Mutational analysis of a nanobody designed against a thioredoxin family protein

The target is a thioredoxin family protein from Alphaproteobacteria.

Target sequence: MNLATFFLSSTRLAALCAAVFITCWPALSRAADIELVMFERPFCEWCEAWNEEVGDAYAITQEGKFAPLRRVQLNDAHPADLKDIRWPRFTPTFVMMVDGEEVGRIRGYPGEEFFWGLLGELIEKARAEQ

Starting nanobody (VHH), numbered sequentially along the chain: QGQLVESGGGLVQPGGSLRLSCADAGDLSAYFIMAWYRQAPGKERELVARITRSGRTYYADFVKGRFTISRDNAKSTLYLQMNSLKPEDTAMYYCARPDQEEPMLIYWGQGTRVTVSA

Here is the predicted structure of the unmutated complex.
């Protein structure tokens, strides 16, 4: 049995394993782009209720840090990154987006306590999509 | 039109237990969220507990582990198990849910009375 042939084979296998581990590294750096898109318009009484009861503090909550708020005017030109969602007809409407894909929505504002419960469901869906 | 009907209230001594039930003719498994509220005399209605369709629960701080919200979809019934009852828990108890199509519309039951007296 030639020792030189055995060591060369073992060295080539070790190099292949190292290359596989190196190529797996970029997958660990993937970060999800998560946002809560609020569709609103001027003179929307329920939008104003949400702003007062939830919106003023939203950014500092755990929910708001996980899914930052993005406001979109319902009647403005459709943003290119939202062109594929079913456009809301009702304000407020909240759409949970993960990497440009809708995972669910809250249609209307049912009051503060129900809103937090429904948002918790959307957050769990967003976590599952990561 | 959903009709929510509460039952199981009554008079109980401090430290006692009650289980409240909320029956609905509709399919509970389709409702995204349901809740128990209470209103003591002269006070505003306040959340006690809520449960989502996936089973995630939330309790008001005053509950302090004494109450448990649950549902039985086969029986179309929402429950509130109340243990270690205190005089401060004396109130009308209501179940509630948002409408599925117009969530600003909240359906309320007529309530069941809970009295905790020394």
């Amino acid at each position: 049995m030639n020792l030189a042939t055995f060591f060369l084979s073992s060295t080539r296998l070790a190099a292949l394993c190292a290359a596989v581990f190196i190529t797996c590294w970029p997958a660990l750096s993937r970060a999800a782009d998560i946002e809560l898109v609020m569709f609103e318009r001027p003179f929307c009484e329920w939008c104003e209720a949400w702003n007062e009861e939830v919106g003023d503090a939203y950014a500092i909550t755990q929910e708001g840090k996980f899914a930052p708020l993005r406001r979109v005017q319902l009647n403005d030109a459709h943003p290119a990154d939202l062109k594929d969602i079913r456009w809301p007809r009702f304000t407020p409407t909240f759409v949970m987006m993960v990497d440009g894909e809708e995972v669910g929505r809250i249609r209307g504002y049912p009051g503060e306590e129900f809103f937090w419960g429904l948002l918790g469901e959307l957050i769990e869906k967003a976590r599952a999509e990561q | 039109q959903g009709q929510l009907v509460e039952s199981g209230g009554g008079l109980v001594q401090p430290g006692g237990s009650l289980r409240l039930s909320c029956a609905d003719a509709g399919d509970l498994s389709a409702y995204f969220i349901m809740a128990w509220y209470r209103q003591a005399p002269g006070k505003e209605r306040e959340l006690v507990a809520r449960i989502t369709r996936s089973g995630r629960t939330y309790y008001a701080d005053f509950v302090k582990g004494r109450f448990t919200i649950s549902r039985d979809n086969a029986k179309s019934t929402l429950y509130l198990q109340m243990n270690s009852l205190k005089p401060e828990d004396t109130a009308m108890y209501y179940c509630a849910r948002p409408d599925q199509e117009e969530p600003m519309l909240i359906y309320w039951g007529q309530g069941t009375r809970v009295t905790v007296s020394a």

All structures and binding changes described here are computational predictions, not experimental observations.

Step 1. P98F replaces a CDR3 proline that rests against target Pro110 and Phe114. The mutation is expected to hurt binding severely and is dropped. The variant cannot be placed reliably on the target, perhaps because a phenyl ring does not fit here or because the loop depends on proline's rigidity.

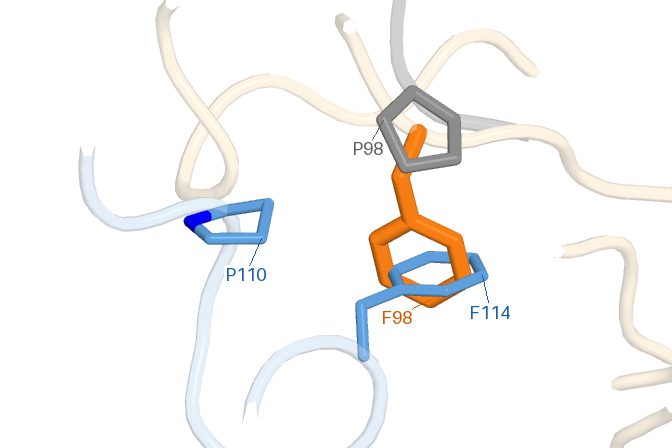
P98F overlaid on the baseline pose near target Pro110 and Phe114, with the old side chain in gray, the new one in orange and target residues in blue. These views use one predicted model apiece and draw its polar contacts as dashes; the discussion ignores those that don't recur across predictions.

Step 2. I33V shortens a CDR1 side chain that touches target Phe114, Gly117 and Leu118. This is expected to hurt, so Ile33 stays. Val33 reaches the same three residues, but among several shifts elsewhere, binder Arg50 and Arg56 lose their salt bridges to target Glu113 and Glu121. Removing one carbon may change how the nanobody sits on this helix.

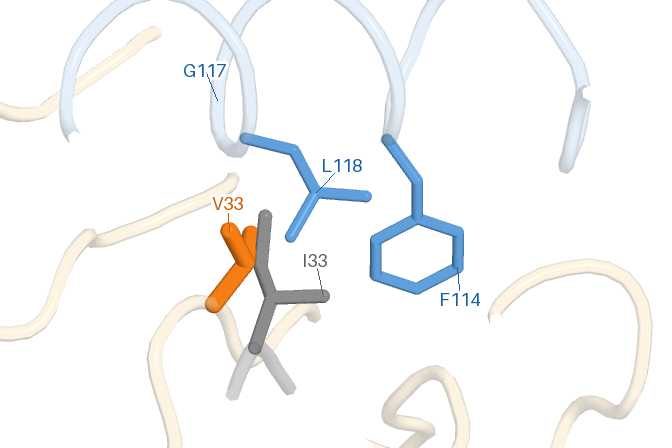
I33V with target Phe114, Gly117 and Leu118.

Step 3. R50K alters a CDR2 arginine that contacts target Gly117 and forms both a salt bridge with target Glu113 and a hydrogen bond to its backbone. Although it preserves the charge, the mutation is expected to hurt and is not kept. The nanobody adopts a different pose, in which Lys50 pairs with target Glu48 and hydrogen-bonds to the backbone of target Pro42. Lysine probably cannot reproduce the bonding geometry of arginine's broad guanidinium group.

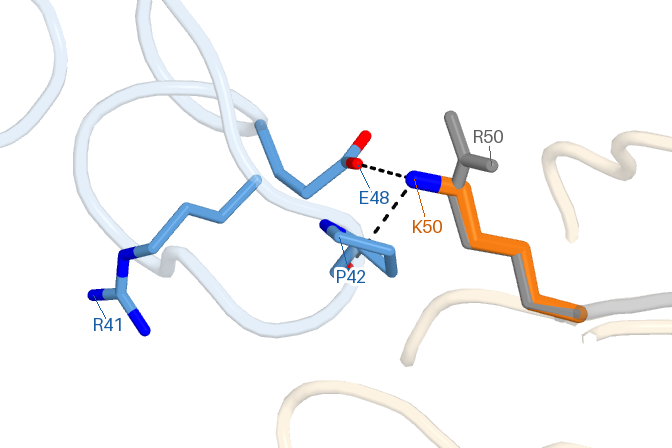
R50K with target Arg41, Pro42 and Glu48, the baseline nanobody overlaid on the variant's pose.

Step 4. I33F puts an aromatic ring where binder Ile33 meets target Phe114, Gly117 and Leu118. It is expected to hurt greatly, and the baseline stands. No dependable binding mode emerges, suggesting that the ring is too bulky for the space against the helix.

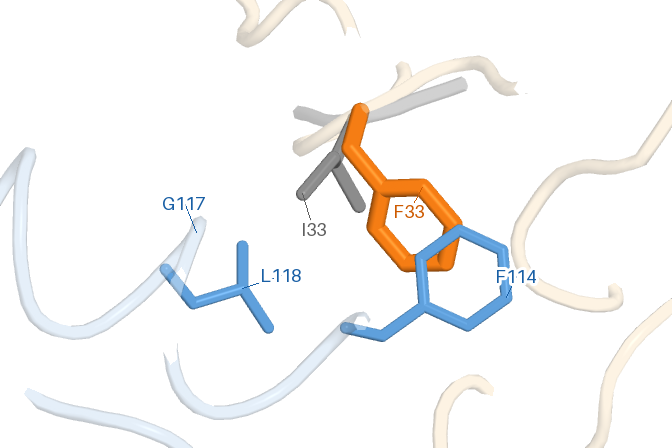
I33F superimposed on the baseline pose, with target Phe114, Gly117 and Leu118.

Step 5. S54H/P98W changes both a CDR2 serine that hydrogen-bonds to target Glu121 and the proline lying on target Pro110 and Phe114. Together they are expected to hurt severely, and neither is retained. The modelled complex is too uncertain to assign contacts. Crowding by Trp98 would agree with step 1, but its effect cannot be separated from that of His54.

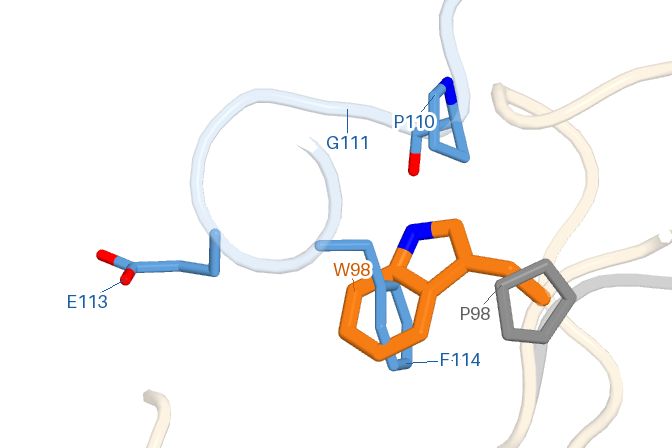
P98W superimposed on the baseline pose, with target Pro110, Gly111, Glu113 and Phe114.

Step 6. P103V replaces a CDR3 proline in contact with target Arg107, Gly108 and Pro110. The mutation is expected to help and enters the baseline. Val103 forms a backbone-to-backbone hydrogen bond with target Arg107 and nestles against Gly108, Tyr109, Pro110 and Leu118. Valine has the backbone NH that proline lacks, which plausibly permits this bond, while its branched side chain extends the nonpolar contact. Elsewhere, binder Thr52 gains contact with target Gly117 and binder Ser54 adds a backbone hydrogen bond with target Glu121, although binder Arg50 loses its salt bridge.

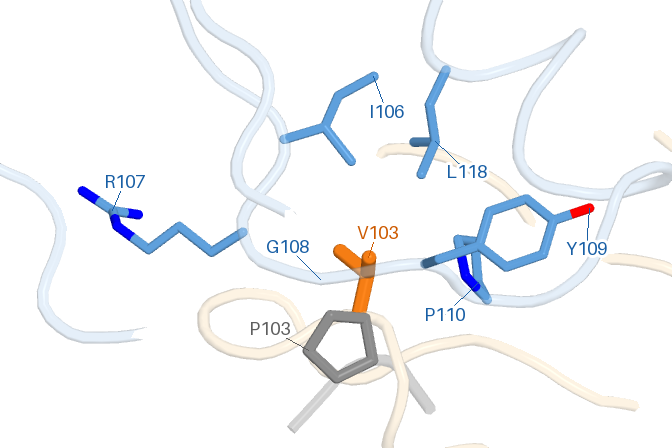
P103V with target Ile106 through Pro110 and Leu118.

Step 7. I33H introduces an imidazole where binder Ile33 lies against target Phe114, Gly117 and Leu118. Histidine is expected to hurt badly and is discarded. The nanobody's position on the target becomes uncertain. A polar ring probably suits neither the shape nor the hydrophobic character of this patch.

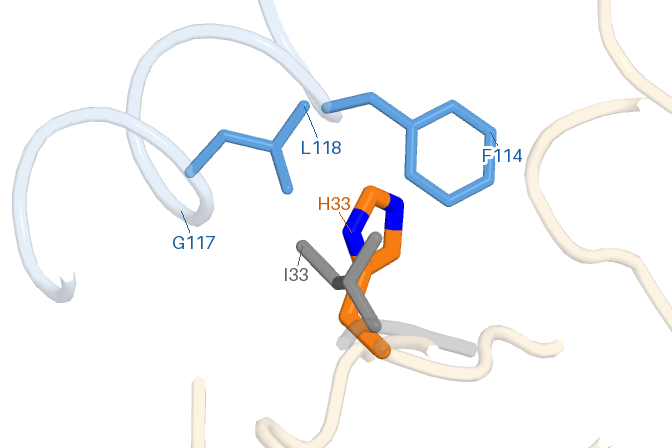
I33H overlaid on the baseline pose, with target Phe114, Gly117 and Leu118.

Step 8. P98V substitutes valine for binder Pro98, which touches target Phe114 in the current baseline. The change is expected to hurt greatly, so proline remains. No reliable complex is predicted. Because valine is much smaller than phenylalanine, bulk alone seems an insufficient explanation, and the proline ring may be setting the conformation of CDR3.

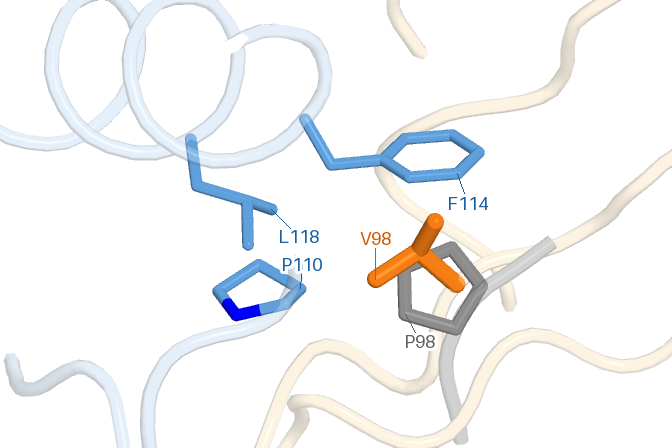
P98V overlaid on the baseline pose, with target Pro110, Phe114 and Leu118.

Step 9. M104S exchanges a CDR3 methionine, now lying against target Phe90, for a small polar residue. This is expected to help, and Ser104 is carried forward. The serine touches target Trp46 and hydrogen-bonds to the backbone of target Tyr109. Binder Arg50 and Ala96 also gain contacts with target Trp116 and Phe114, respectively. The shorter side chain may let CDR3 settle more closely against the target loop.

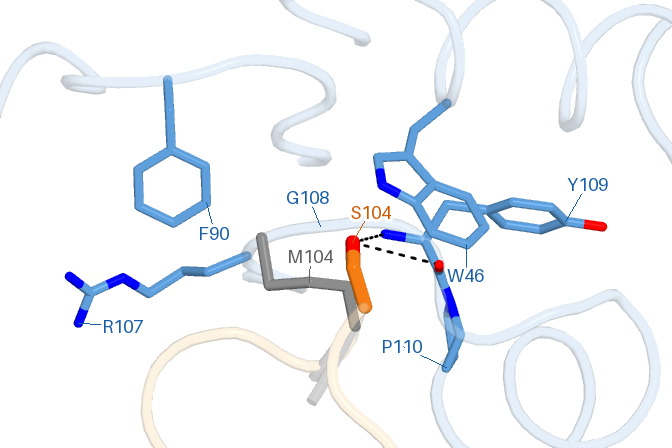
M104S with target Trp46, Phe90 and Arg107 through Pro110.

Step 10. A35V/P98L enlarges two binder residues that touch target Phe114, with Pro98 also contacting target Pro110. The pair is expected to hurt severely and is set aside. It yields no trustworthy pose. Loss of the proline could be enough to explain this, so the effect of Val35 alone remains unknown.

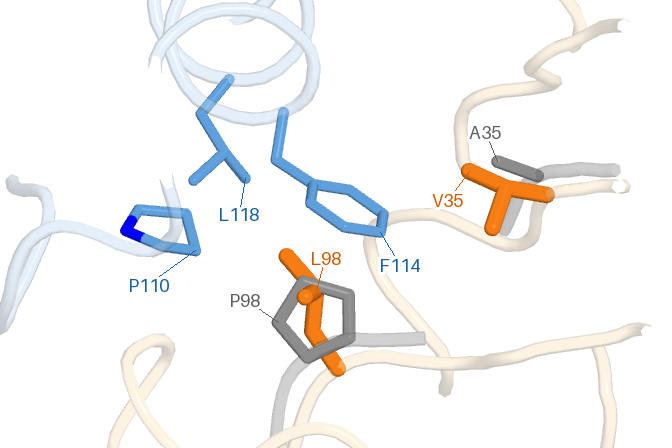
A35V/P98L with target Pro110, Phe114 and Leu118.

Step 11. R50P removes the binder arginine that hydrogen-bonds to the backbone of target Glu113 and leans on Trp116 and Gly117. Proline here is expected to hurt badly, leaving the baseline unchanged. Pro50 makes no consistent contact with the target, and binder Ala96 parts from target Phe114. The likely cause is that proline has neither arginine's reach nor its hydrogen-bond donors, and it may also distort the nanobody's backbone.

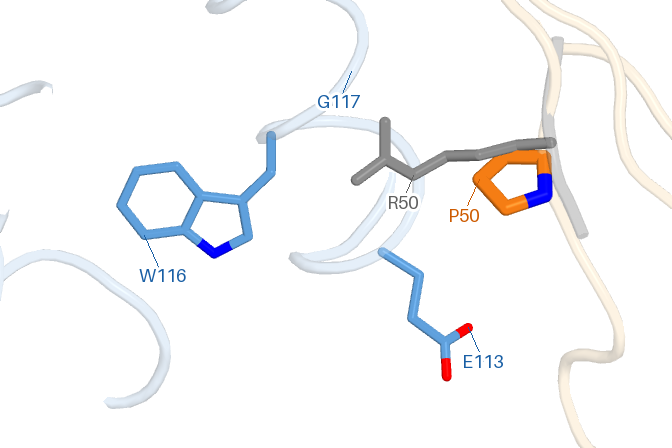
R50P with target Glu113, Trp116 and Gly117.

Step 12. T52S trims a methyl group from a CDR2 threonine that touches and hydrogen-bonds to target Glu121. The effect on binding is expected to be about neutral, and the baseline keeps Thr52. Ser52 preserves both interactions, suggesting that the hydroxyl matters more than the methyl. Meanwhile, binder Phe32 gains contact with target Leu118, and binder Arg50 loses contact with target Trp116.

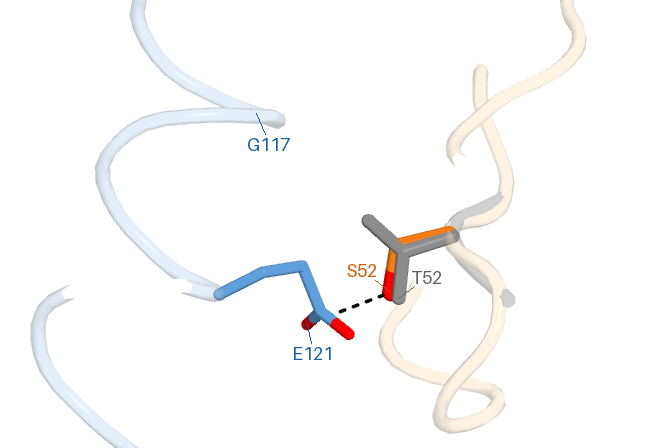
T52S with target Gly117 and Glu121.

Step 13. V103T swaps a methyl for a hydroxyl in binder Val103, which bonds backbone to backbone with target Arg107 and contacts Gly108, Tyr109, Pro110 and Leu118. The swap is expected to hurt and is not adopted. Thr103 keeps that bond and adds hydrogen bonds to the backbone of target Arg107, Gly108 and Tyr109, but its packing is reduced to Arg107 and Pro110. Binder Ser104 also loses its bond to target Tyr109, and binder Arg50 its contact with target Trp116. The added polar bonds apparently do not repay the lost nonpolar contact and the cost of stripping water from a hydroxyl.

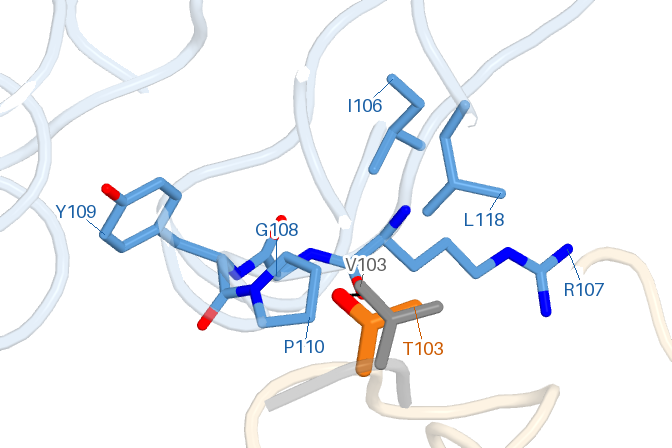
V103T with target Ile106 through Pro110 and Leu118.

Step 14. I33V recurs on the updated baseline, where binder Ile33 still meets target Phe114, Gly117 and Leu118. Once more it is expected to hurt, and isoleucine is retained. This time Val33 loses contact with target Gly117. Since glycine has no side chain, isoleucine's extra length may be needed to fill the hollow above it snugly.

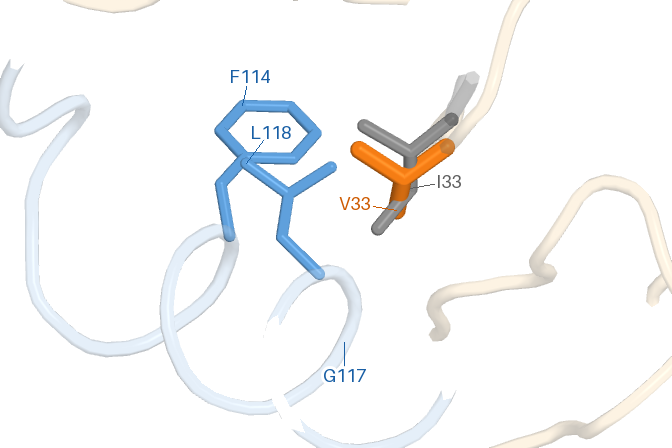
I33V beside target Phe114, Gly117 and Leu118.

Step 15. R53S/E102D shortens a CDR2 arginine that only grazes target Glu121 and a CDR3 glutamate that rests on target Phe90. The combination is expected to help and becomes the baseline. Ser53 remains marginal to the interface, and Asp102 stays against target Phe90. Binder Arg50 and Ala96 lose their contacts with target Gly117 and Phe114, and binder Ser104 loses its bond to target Tyr109. These contacts do not explain the gain, and neither mutation can be credited alone.

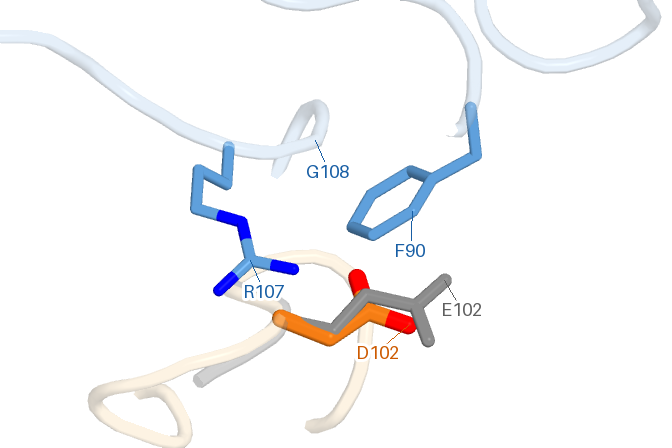
E102D with target Phe90, Arg107 and Gly108.

The best design overall carries R53S/E102D/P103V/M104S. It is predicted to bind far better than the starting nanobody, and its interface is modelled with confidence.

Final sequence: QGQLVESGGGLVQPGGSLRLSCADAGDLSAYFIMAWYRQAPGKERELVARITSSGRTYYADFVKGRFTISRDNAKSTLYLQMNSLKPEDTAMYYCARPDQEDVSLIYWGQGTRVTVSA

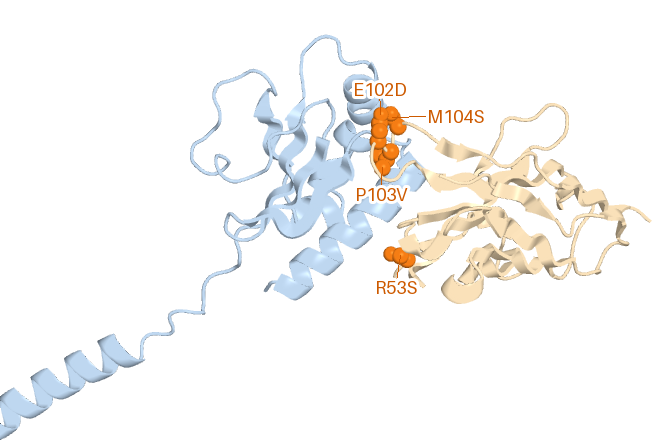
The final complex, with the target in pale blue, the nanobody in pale orange and side chains that differ from the start as orange spheres.

The predictions favor a closely fitted hydrophobic surface around target Pro110, Phe114, Gly117 and Leu118, supplied by binder Ile33, Ala35, Tyr37, Pro98 and Ile106. Isoleucine is preferred at position 33 over valine, phenylalanine and histidine, and every variant lacking Pro98 fares much worse. Along the same target helix, they favor binder Arg50, which reaches the backbone of target Glu113. Target Glu121 is held by binder Ser54, Arg56 and a hydroxyl at position 52, where threonine and serine serve about equally.

Against target Arg107 through Pro110, the predictions favor a nonpolar residue with a free backbone NH at binder position 103, as valine provides, and serine over methionine at 104, while binder Glu101 pairs with target Arg107. Binder Ser53 and Asp102 are supported only as a pair. The changes to avoid are replacing binder Pro98 or Arg50, shortening Ile33 or exchanging it for a ring, and trading the nonpolar packing of Val103 for additional hydrogen bonds.